Scientist: A phenylalanine juts from a helix at this site, near strands bearing lysine and arginine. The target is a putative integrase of prophage CP-933C from Xenorhabdus bovienii, possibly just one domain, and the design is a 63-residue minibinder.

Target sequence: MAAELNKLSDKKLKALHGKERNVIEFFADGAGLSAKASKVGGISWVFTYRLDGKKLNRLTIGRYPDMPLKQARETRDKCRNWLSSGKDPKLQFNLAMQESLKPVTVKDSIEYWVMYSIR

Starting binder: DEEIKKLAEEGLDEVEKEGIKKPIFIMQRALNFAQEKYGIEDDEEQDDFMDAFYDLRKKRKKQ

Here is the predicted structure of the unmutated complex.
Amino acid sequence: MAAELNKLSDKKLKALHGKERNVIEFFADGAGLSAKASKVGGISWVFTYRLDGKKLNRLTIGRYPDMPLKQARETRDKCRNWLSSGKDPKLQFNLAMQESLKPVTVKDSIEYWVMYSIR
Amino acid sequence: DEEIKKLAEEGLDEVEKEGIKKPIFIMQRALNFAQEKYGIEDDEEQDDFMDAFYDLRKKRKKQ
């Protein structure tokens, strides 16, 4: 019920990264963020959420160690802010992506991601 | 397996051609490419694609 927050650590992620396993395994950090460990030990950041309390949605938001734990948490928090505003994080990411690929200006999309990535 | 590696190469070529530099943007473009081009939605297929994509990207950065 009450979310256990910030359950992952850099030490745990280092132990998971590159470690082979028989099945894909999810390690929760809290508030919808999980580290998904692939069979060969790749680590992907996954945000799980519900729209209107119904269907469970899953969005991959980054990859360890390219995206470190702190940034994964910041991205999760951003997704939760979108949800609290009634916005679907999957659509918000897709919109930003499409605007950067073929926008009226390419610069707007780059500055958008710099703001999200740096902060 | 061989197809996933080919797909990952195509996705990486697309990302590099577009000049995308930011890590989150690179990842999102690659996933979008896999889903749009080949309908990859299954967890195992996504993991195989991402593992191959980032392995290839890592190799190219060393060169």
């Amino acid at each position: 019920m009450a979310a256990e927050l910030n359950k992952l650590s850099d030490k745990k992620l280092k132990a998971l990264h590159g470690k082979e396993r028989n099945v894909i395994e999810f390690f929760a950090d809290g508030a919808g963020l999980s580290a998904k460990a692939s069979k060969v030990g790749g680590i992907s950041w996954v945000f799980t959420y519900r729209l209107d309390g119904k269907k469970l949605n899953r969005l991959t938001i980054g990859r360890y160690p390219d995206m470190p734990l702190k940034q994964a948490r910041e991205t999760r928090d951003k997704c939760r802010n979108w949800l609290s505003s009634g916005k679907d994080p999957k659509l918000q990411f897709n919109l930003a992506m499409q605007e950067s690929l073929k926008p009226v200006t390419v610069k707007d999309s780059i500055e958008y991601w710099v703001m999200y990535s740096i902060r | 397996d061989e197809e996933i590696k080919k797909l990952a190469e195509e996705g990486l070529d697309e990302v590099e051609k577009e000049g995308i530099k930011k890590p989150i943007f690179i990842m999102q473009r690659a996933l979008n490419f896999a889903q749009e081009k080949y309908g990859i939605e299954d967890d195992e297929e996504q993991d195989d694609f991402m593992d191959a994509f980032y392995d290839l990207r890592k190799k190219r950065k060393k060169q």

Colleague: Every structure and binding outcome here is computed, not measured. Each trial makes substitutions in the parent, meaning the best binder so far.

Scientist: The first trial is Phe25Met, Met27Lys and Gln46Arg. Binder Phe25 rests on target Met97 and Ser100, Met27 lies along the target's Thr60–Gly62 strand, and Gln46 grazes target Lys36. Which way does predicted binding move?

Colleague: It deteriorates, and no reliable pose emerges. Adding positive charge near a basic surface may hurt, as may removing the aromatic ring.

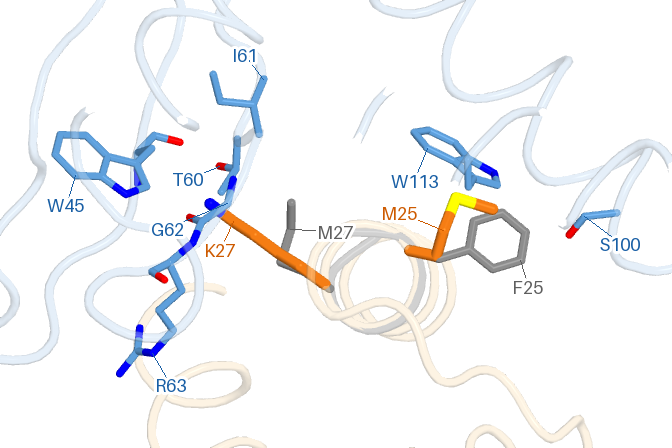
Met27Lys and Phe25Met, overlaid on the parent's pose near target Thr60–Arg63 and Ser100, with old side chains gray, new ones orange and target residues blue. These views use one predicted model apiece and draw its polar contacts as dashes; some don't hold up in repeat predictions, and the text doesn't count them.

Scientist: Next come Asn32Glu, Asp43Met and Glu44Tyr. Asn32 brushes target Asn94 and Met97, Asp43 forms salt bridges with target Lys36 and Arg58, and Glu44 with target Lys39. Suppose I claim better predicted binding?

Colleague: I disagree; it comes out worse, with an uncertain pose. Methionine and tyrosine cannot pair with positive charges as the acids do, a plausible cause.

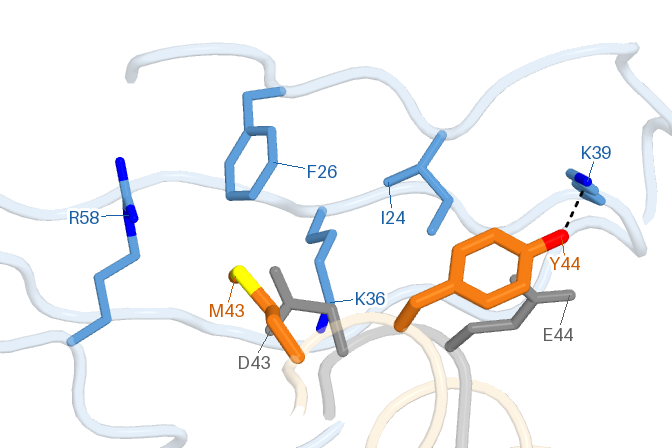
Asp43Met and Glu44Tyr beside target Lys36, Lys39 and Arg58.

Scientist: Take Gln28Ile with Gln35Glu. Gln28 hydrogen-bonds to the backbone of target Thr60 and touches target Phe93, while Gln35 has no lasting contact. Help, hindrance or neither?

Colleague: Neither, by prediction. Isoleucine's side chain cannot make that hydrogen bond, but the pose is too uncertain to show whether anything compensates.

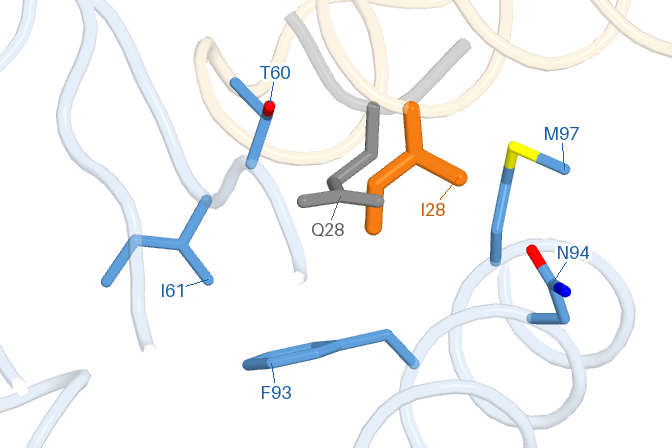
Gln28Ile near target Thr60, Phe93 and Met97.

Scientist: Now Ile24Val, Phe25Tyr and Leu31Ile. Binder Ile24 sits against target Met67 and Phe93, Phe25 against Met97 and Ser100, and Leu31 against Thr60. Any shift?

Colleague: No change is predicted. These substitutions are conservative, which may explain it, though there is no trustworthy pose to inspect.

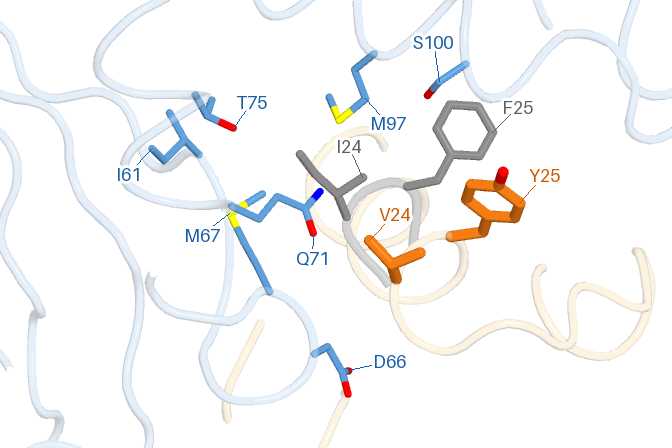
Phe25Tyr and Ile24Val near target Met67, Met97 and Ser100.

Scientist: Consider Met50Glu and Asp51Trp. Met50 skims target Arg63. Asp51 pairs with that arginine, hydrogen-bonds to target Ser38 and touches target Val40. A better binder, would you agree?

Colleague: No, it is predicted to bind worse and has no dependable pose. A bulky, uncharged tryptophan probably suits this polar spot poorly, though Met50Glu may contribute.

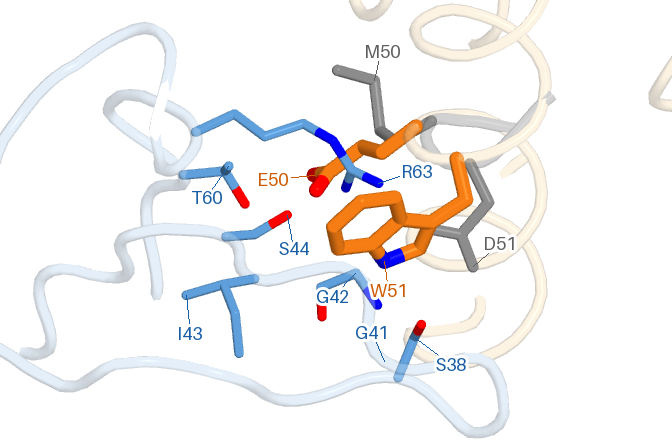
Asp51Trp and Met50Glu, overlaid on the parent's pose near target Ser38, Thr60 and Arg63.

Scientist: What is your verdict on Lys22Ser with Asp51Gln? Lys22 is in a binder loop without steady target contact, and Asp51 holds target Ser38, Val40 and Arg63.

Colleague: A predicted hindrance, with the pose unresolved. Glutamine can hydrogen-bond but is longer and neutral, so polarity alone may not be enough.

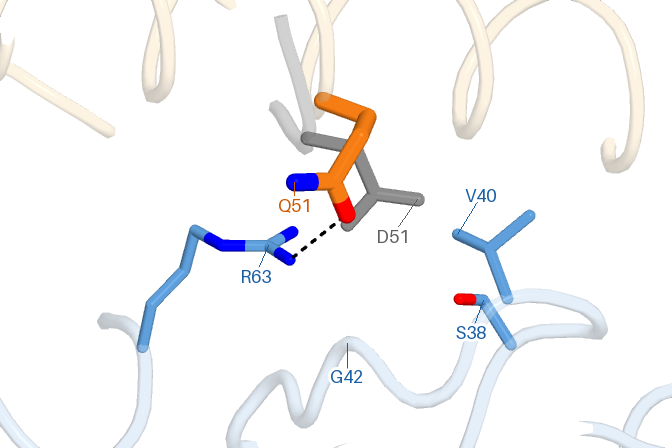
Asp51Gln beside target Ser38, Val40 and Arg63.

Scientist: Then Ile24Val with Gln28Ala. Both old residues touch target Phe93; Ile24 also reaches target Met67, and Gln28 the Thr60 backbone. Up or down?

Colleague: Predicted binding stays about level. The binder shifts, with Val24 on target Phe93 and Ala28 on Met97. Binder Asp43 loses its bridge to target Lys36, and binder Asp47 leaves target Ser38. The new arrangement may offset those losses.

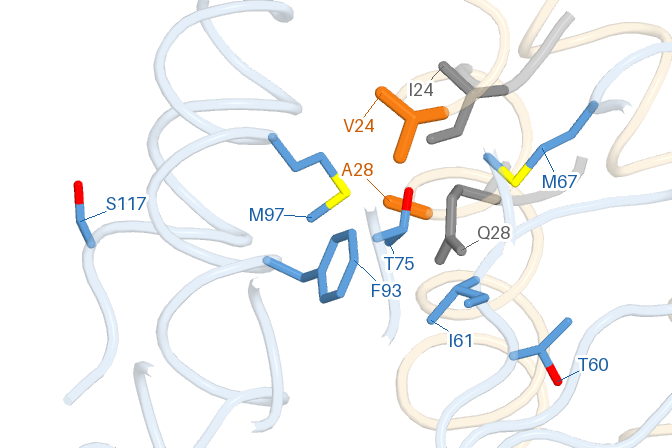
Ile24Val and Gln28Ala near target Thr60, Met67, Phe93 and Met97.

Scientist: Asp51Leu alone replaces the acid that meets target Ser38, Val40 and Arg63. Say I claim it binds better.

Colleague: The prediction disagrees: it binds worse, without a convincing pose. This isolates position 51. Leucine is roughly aspartate's shape, so the likely loss is the carboxylate that serves both the serine and the arginine.

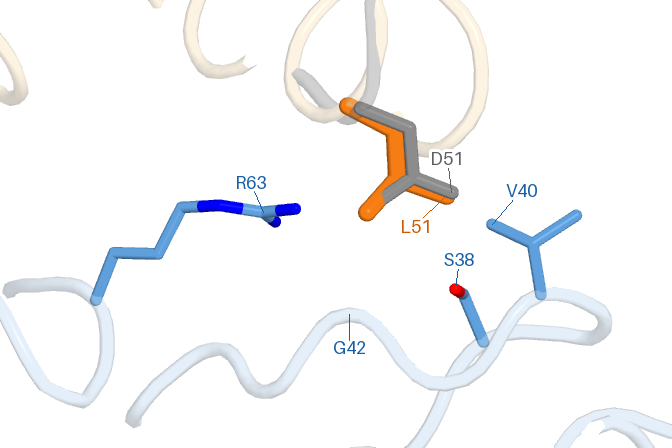
Asp51Leu, overlaid on the parent's pose beside target Ser38, Val40 and Arg63.

Scientist: How about Gln28Glu and Leu31Val? Both old residues contact target Thr60, and Gln28 also meets target Phe93. Do they help or hinder?

Colleague: They hinder predicted binding and leave the pose in doubt. A charge beside the phenylalanine may be costly to bury, and valine has less reach than leucine.

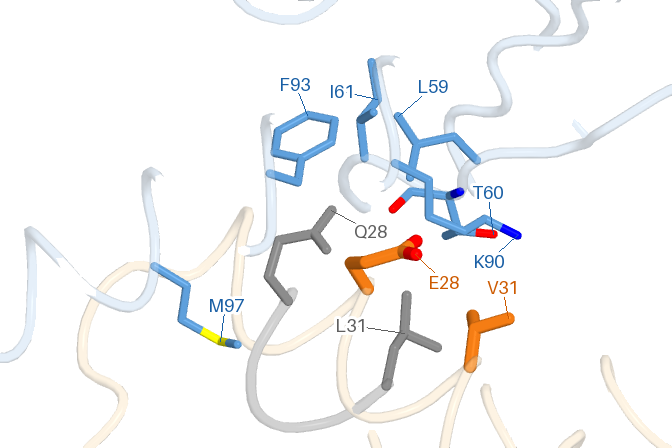
Gln28Glu and Leu31Val near target Thr60, Phe93 and Met97.

Scientist: Glu18Ser changes a residue in the binder's first helix that just brushes target Leu101. Which direction?

Colleague: Neither way, in the prediction. Serine brushes Leu101 too, while binder Gln28 loses its hydrogen bond to target Thr60. Neither that bond nor the glutamate seems essential.

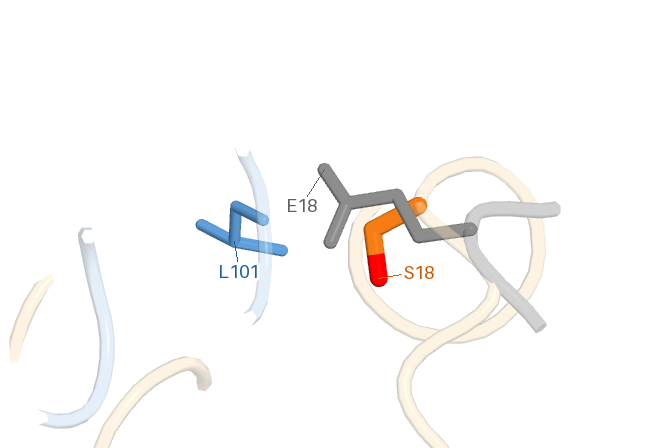
Glu18Ser beside target Leu101.

Scientist: Next are Ile20Leu and Ile24Val. Ile20, in a binder loop, touches target Leu101, and binder Ile24 touches target Met67 and Phe93. Is it fair to claim an improvement?

Colleague: Yes, predicted binding is far better, and this becomes the parent. Leu20 spans target Met97 and Leu101, Val24 meets Ile61 and Phe93, and binder Pro23 settles on Met67, although binder Arg29 leaves Met97. The nonpolar surfaces probably fit more closely. Earlier variants with Ile24Val come out level, so Leu20 or the combination may be responsible.

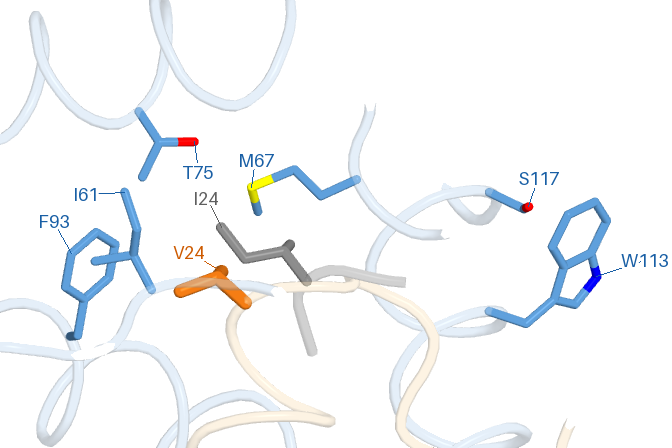
Ile24Val among target Ile61, Met67 and Phe93.

Scientist: Your verdict on Glu18Leu with Met50Tyr? In this parent Glu18 rests on target Leu101, and Met50 grazes target Arg63.

Colleague: A hindrance, as modelled. Leu18 keeps the Leu101 contact, Tyr50 reaches target Thr60, and binder Asp47 presses against target Lys36. But binder Met27 loses target Ile61 and binder Leu31 loses Thr60. Perhaps the tyrosine competes with Leu31, though Glu18Leu could also be the cause.

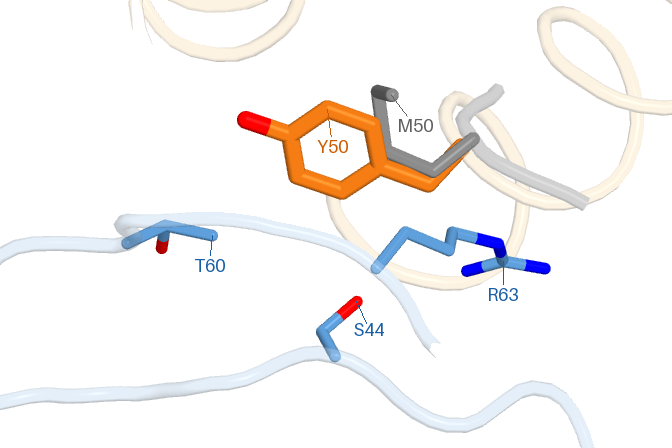
Met50Tyr near target Ser44, Thr60 and Arg63.

Scientist: Now Glu2Lys, Ile26Val and Gln28Ile. Glu2 and Ile26 make no regular target contact, and Gln28 hydrogen-bonds to the target's Thr60 backbone. How does binding respond?

Colleague: It is predicted to improve, and all three carry forward. Lys2 and Val26 stay off the interface, while Ile28 nestles against target Phe93 and Met97. Binder Arg29 regains Met97, and binder Lys61 pairs with target Asp66. Binder Leu31, Asp43 and Asp47 lose target Thr60, Arg58 and Ser38, respectively. Nonpolar packing at 28 is a plausible gain, but Gln28Ile comes out level earlier with Gln35Glu, so context seems to matter.

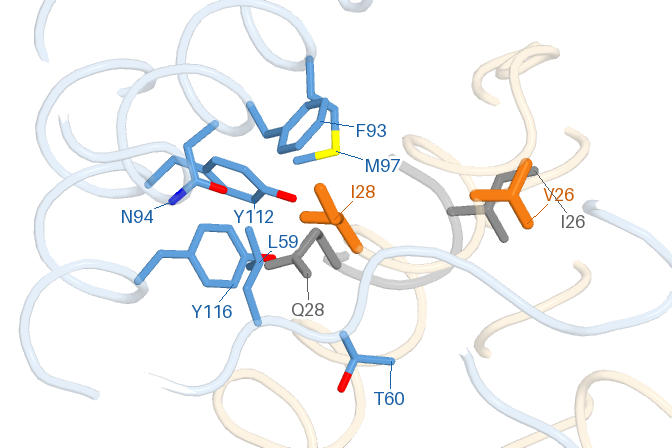
Gln28Ile and Ile26Val, with target Thr60, Phe93 and Met97.

Scientist: Lys61Leu replaces the binder lysine bridging to target Asp66. Agree or disagree that it binds better?

Colleague: Agree, it is predicted to bind better and becomes the parent. Leucine only grazes Asp66, so the contacts don't explain the gain. That salt bridge appears dispensable.

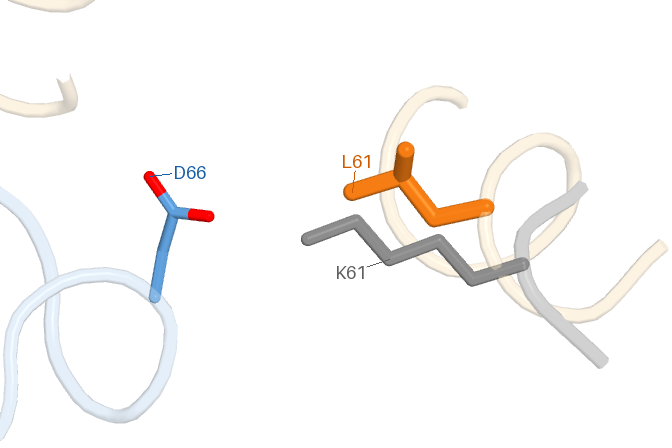
Lys61Leu beside target Asp66.

Scientist: Take Asp47Ile and Asp51Tyr. Asp47 pairs with target Lys36, and Asp51 engages target Ser38, Val40 and Arg63. Help, hindrance or neither?

Colleague: A large predicted hindrance, with no credible pose. Removing both acids probably leaves the target's basic residues without partners. That fits the other substitutions at 51, though Asp47's share is unknown.

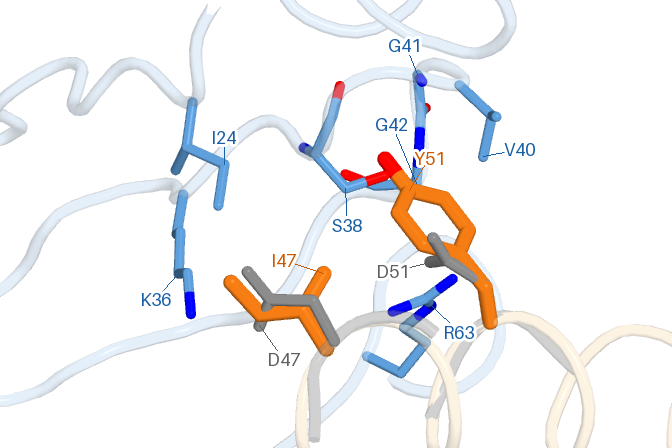
Asp47Ile and Asp51Tyr, overlaid on the parent's pose near target Lys36, Ser38 and Arg63.

Scientist: Then Glu18Asp and Met27Phe. Glu18 touches target Leu101, and Met27 stretches along target Thr60, Ile61, Gly62 and Arg63. Which way does this go?

Colleague: Sharply downward in the prediction, and the pose is unreliable. A rigid ring may not follow the strand as methionine does. Met27Lys also appears in a weaker variant, hinting that flexibility alone is insufficient, but neither substitution is isolated.

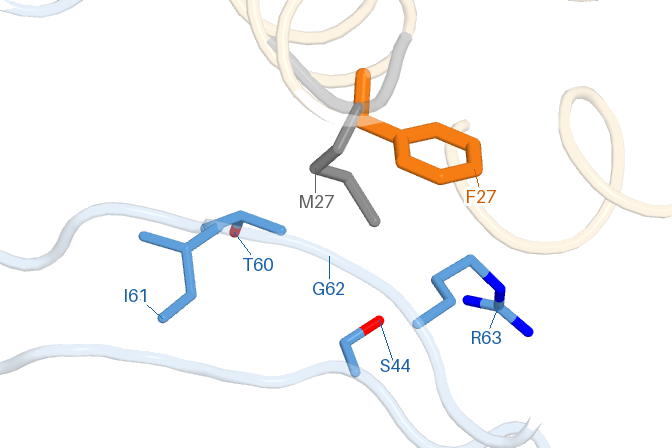
Met27Phe against target Thr60, Ile61, Gly62 and Arg63.

Scientist: Consider Val24Lys, Arg29Ile and Asn32Glu. Val24 sits against target Ile61 and Phe93, Arg29 lies on target Met97, and Asn32 skims target Asn94 and Met97. Suppose I call this a better binder?

Colleague: I disagree; predicted binding is far worse, with no settled pose. Lysine's charge in Val24's nonpolar niche is a likely problem, although Asn32Glu also appears in an earlier losing variant.

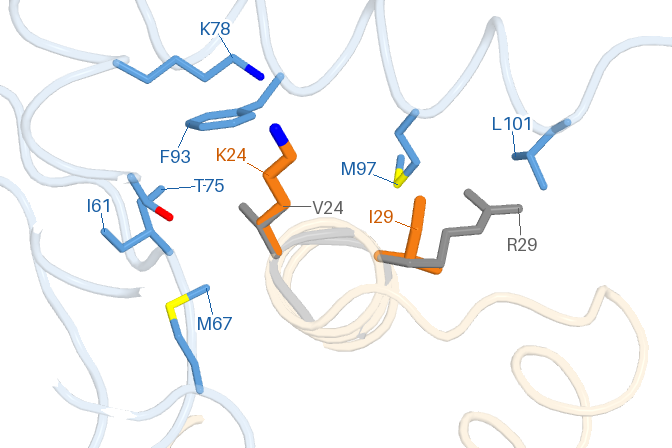
Val24Lys and Arg29Ile, overlaid on the parent's pose near target Ile61, Phe93 and Met97.

Scientist: And your verdict on Leu31Thr with Met50Tyr? Leu31 now only brushes target Thr60, and Met50 only brushes target Arg63.

Colleague: A predicted help, and both are kept. Tyr50 lies against target Thr60, while Thr31 has no steady contact. Binder Ile28 gains target Leu59, and binder Asp43 bridges to target Lys36 and Arg58. Met50Tyr loses earlier with Leu31 present, so the smaller threonine may make room, though the two backgrounds differ elsewhere too.

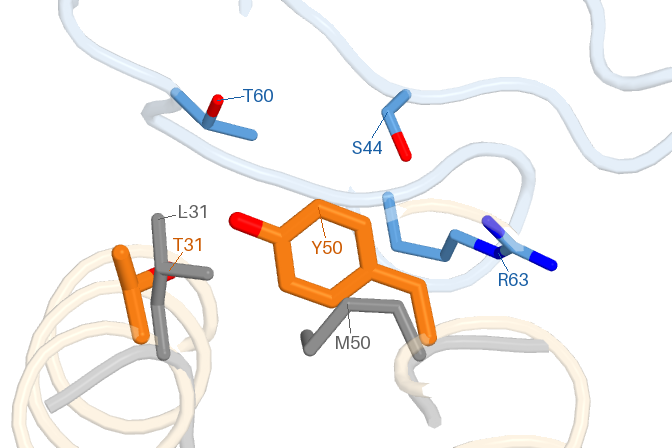
Met50Tyr and Leu31Thr near target Ser44, Thr60 and Arg63.

Scientist: Which design is best overall?

Colleague: That last one, carrying Glu2Lys, Ile20Leu, Ile24Val, Ile26Val, Gln28Ile, Leu31Thr, Met50Tyr and Lys61Leu. It is predicted to bind far better than the start, with a confidently modelled interface.

Its sequence: DKEIKKLAEEGLDEVEKEGLKKPVFVMIRATNFAQEKYGIEDDEEQDDFYDAFYDLRKKRLKQ

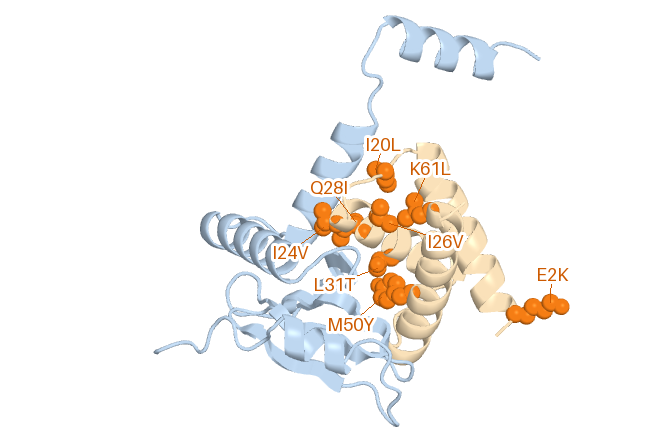
The final complex, with the target pale blue, the binder pale orange and side chains that differ from the start as orange spheres.

Scientist: So what does this target want from a binder?

Colleague: The predictions favor a close nonpolar fit beside an acidic patch. Binder Leu20, Val24, Phe25 and Ile28 together cover target Ile61, Phe93, Met97 and Leu101. Flexible, uncharged Met27 follows the target's Thr60–Arg63 strand, and Tyr50 rests on Thr60, favored in the design with a small residue at 31.

On the binder's third helix, they favor acids: Asp43 and Asp47 for target Lys36, with Asp43 also reaching Arg58, Glu44 for Lys39, and above all Asp51 for Ser38 and Arg63. Binder Arg57 pairs with target Asp66, while position 61 does better as leucine than lysine.

They disfavor removing those acids, placing charges at binder positions 24, 27 or 28, and putting a rigid ring at 27. Of these warnings, only the one about Asp51 rests on a substitution tried alone.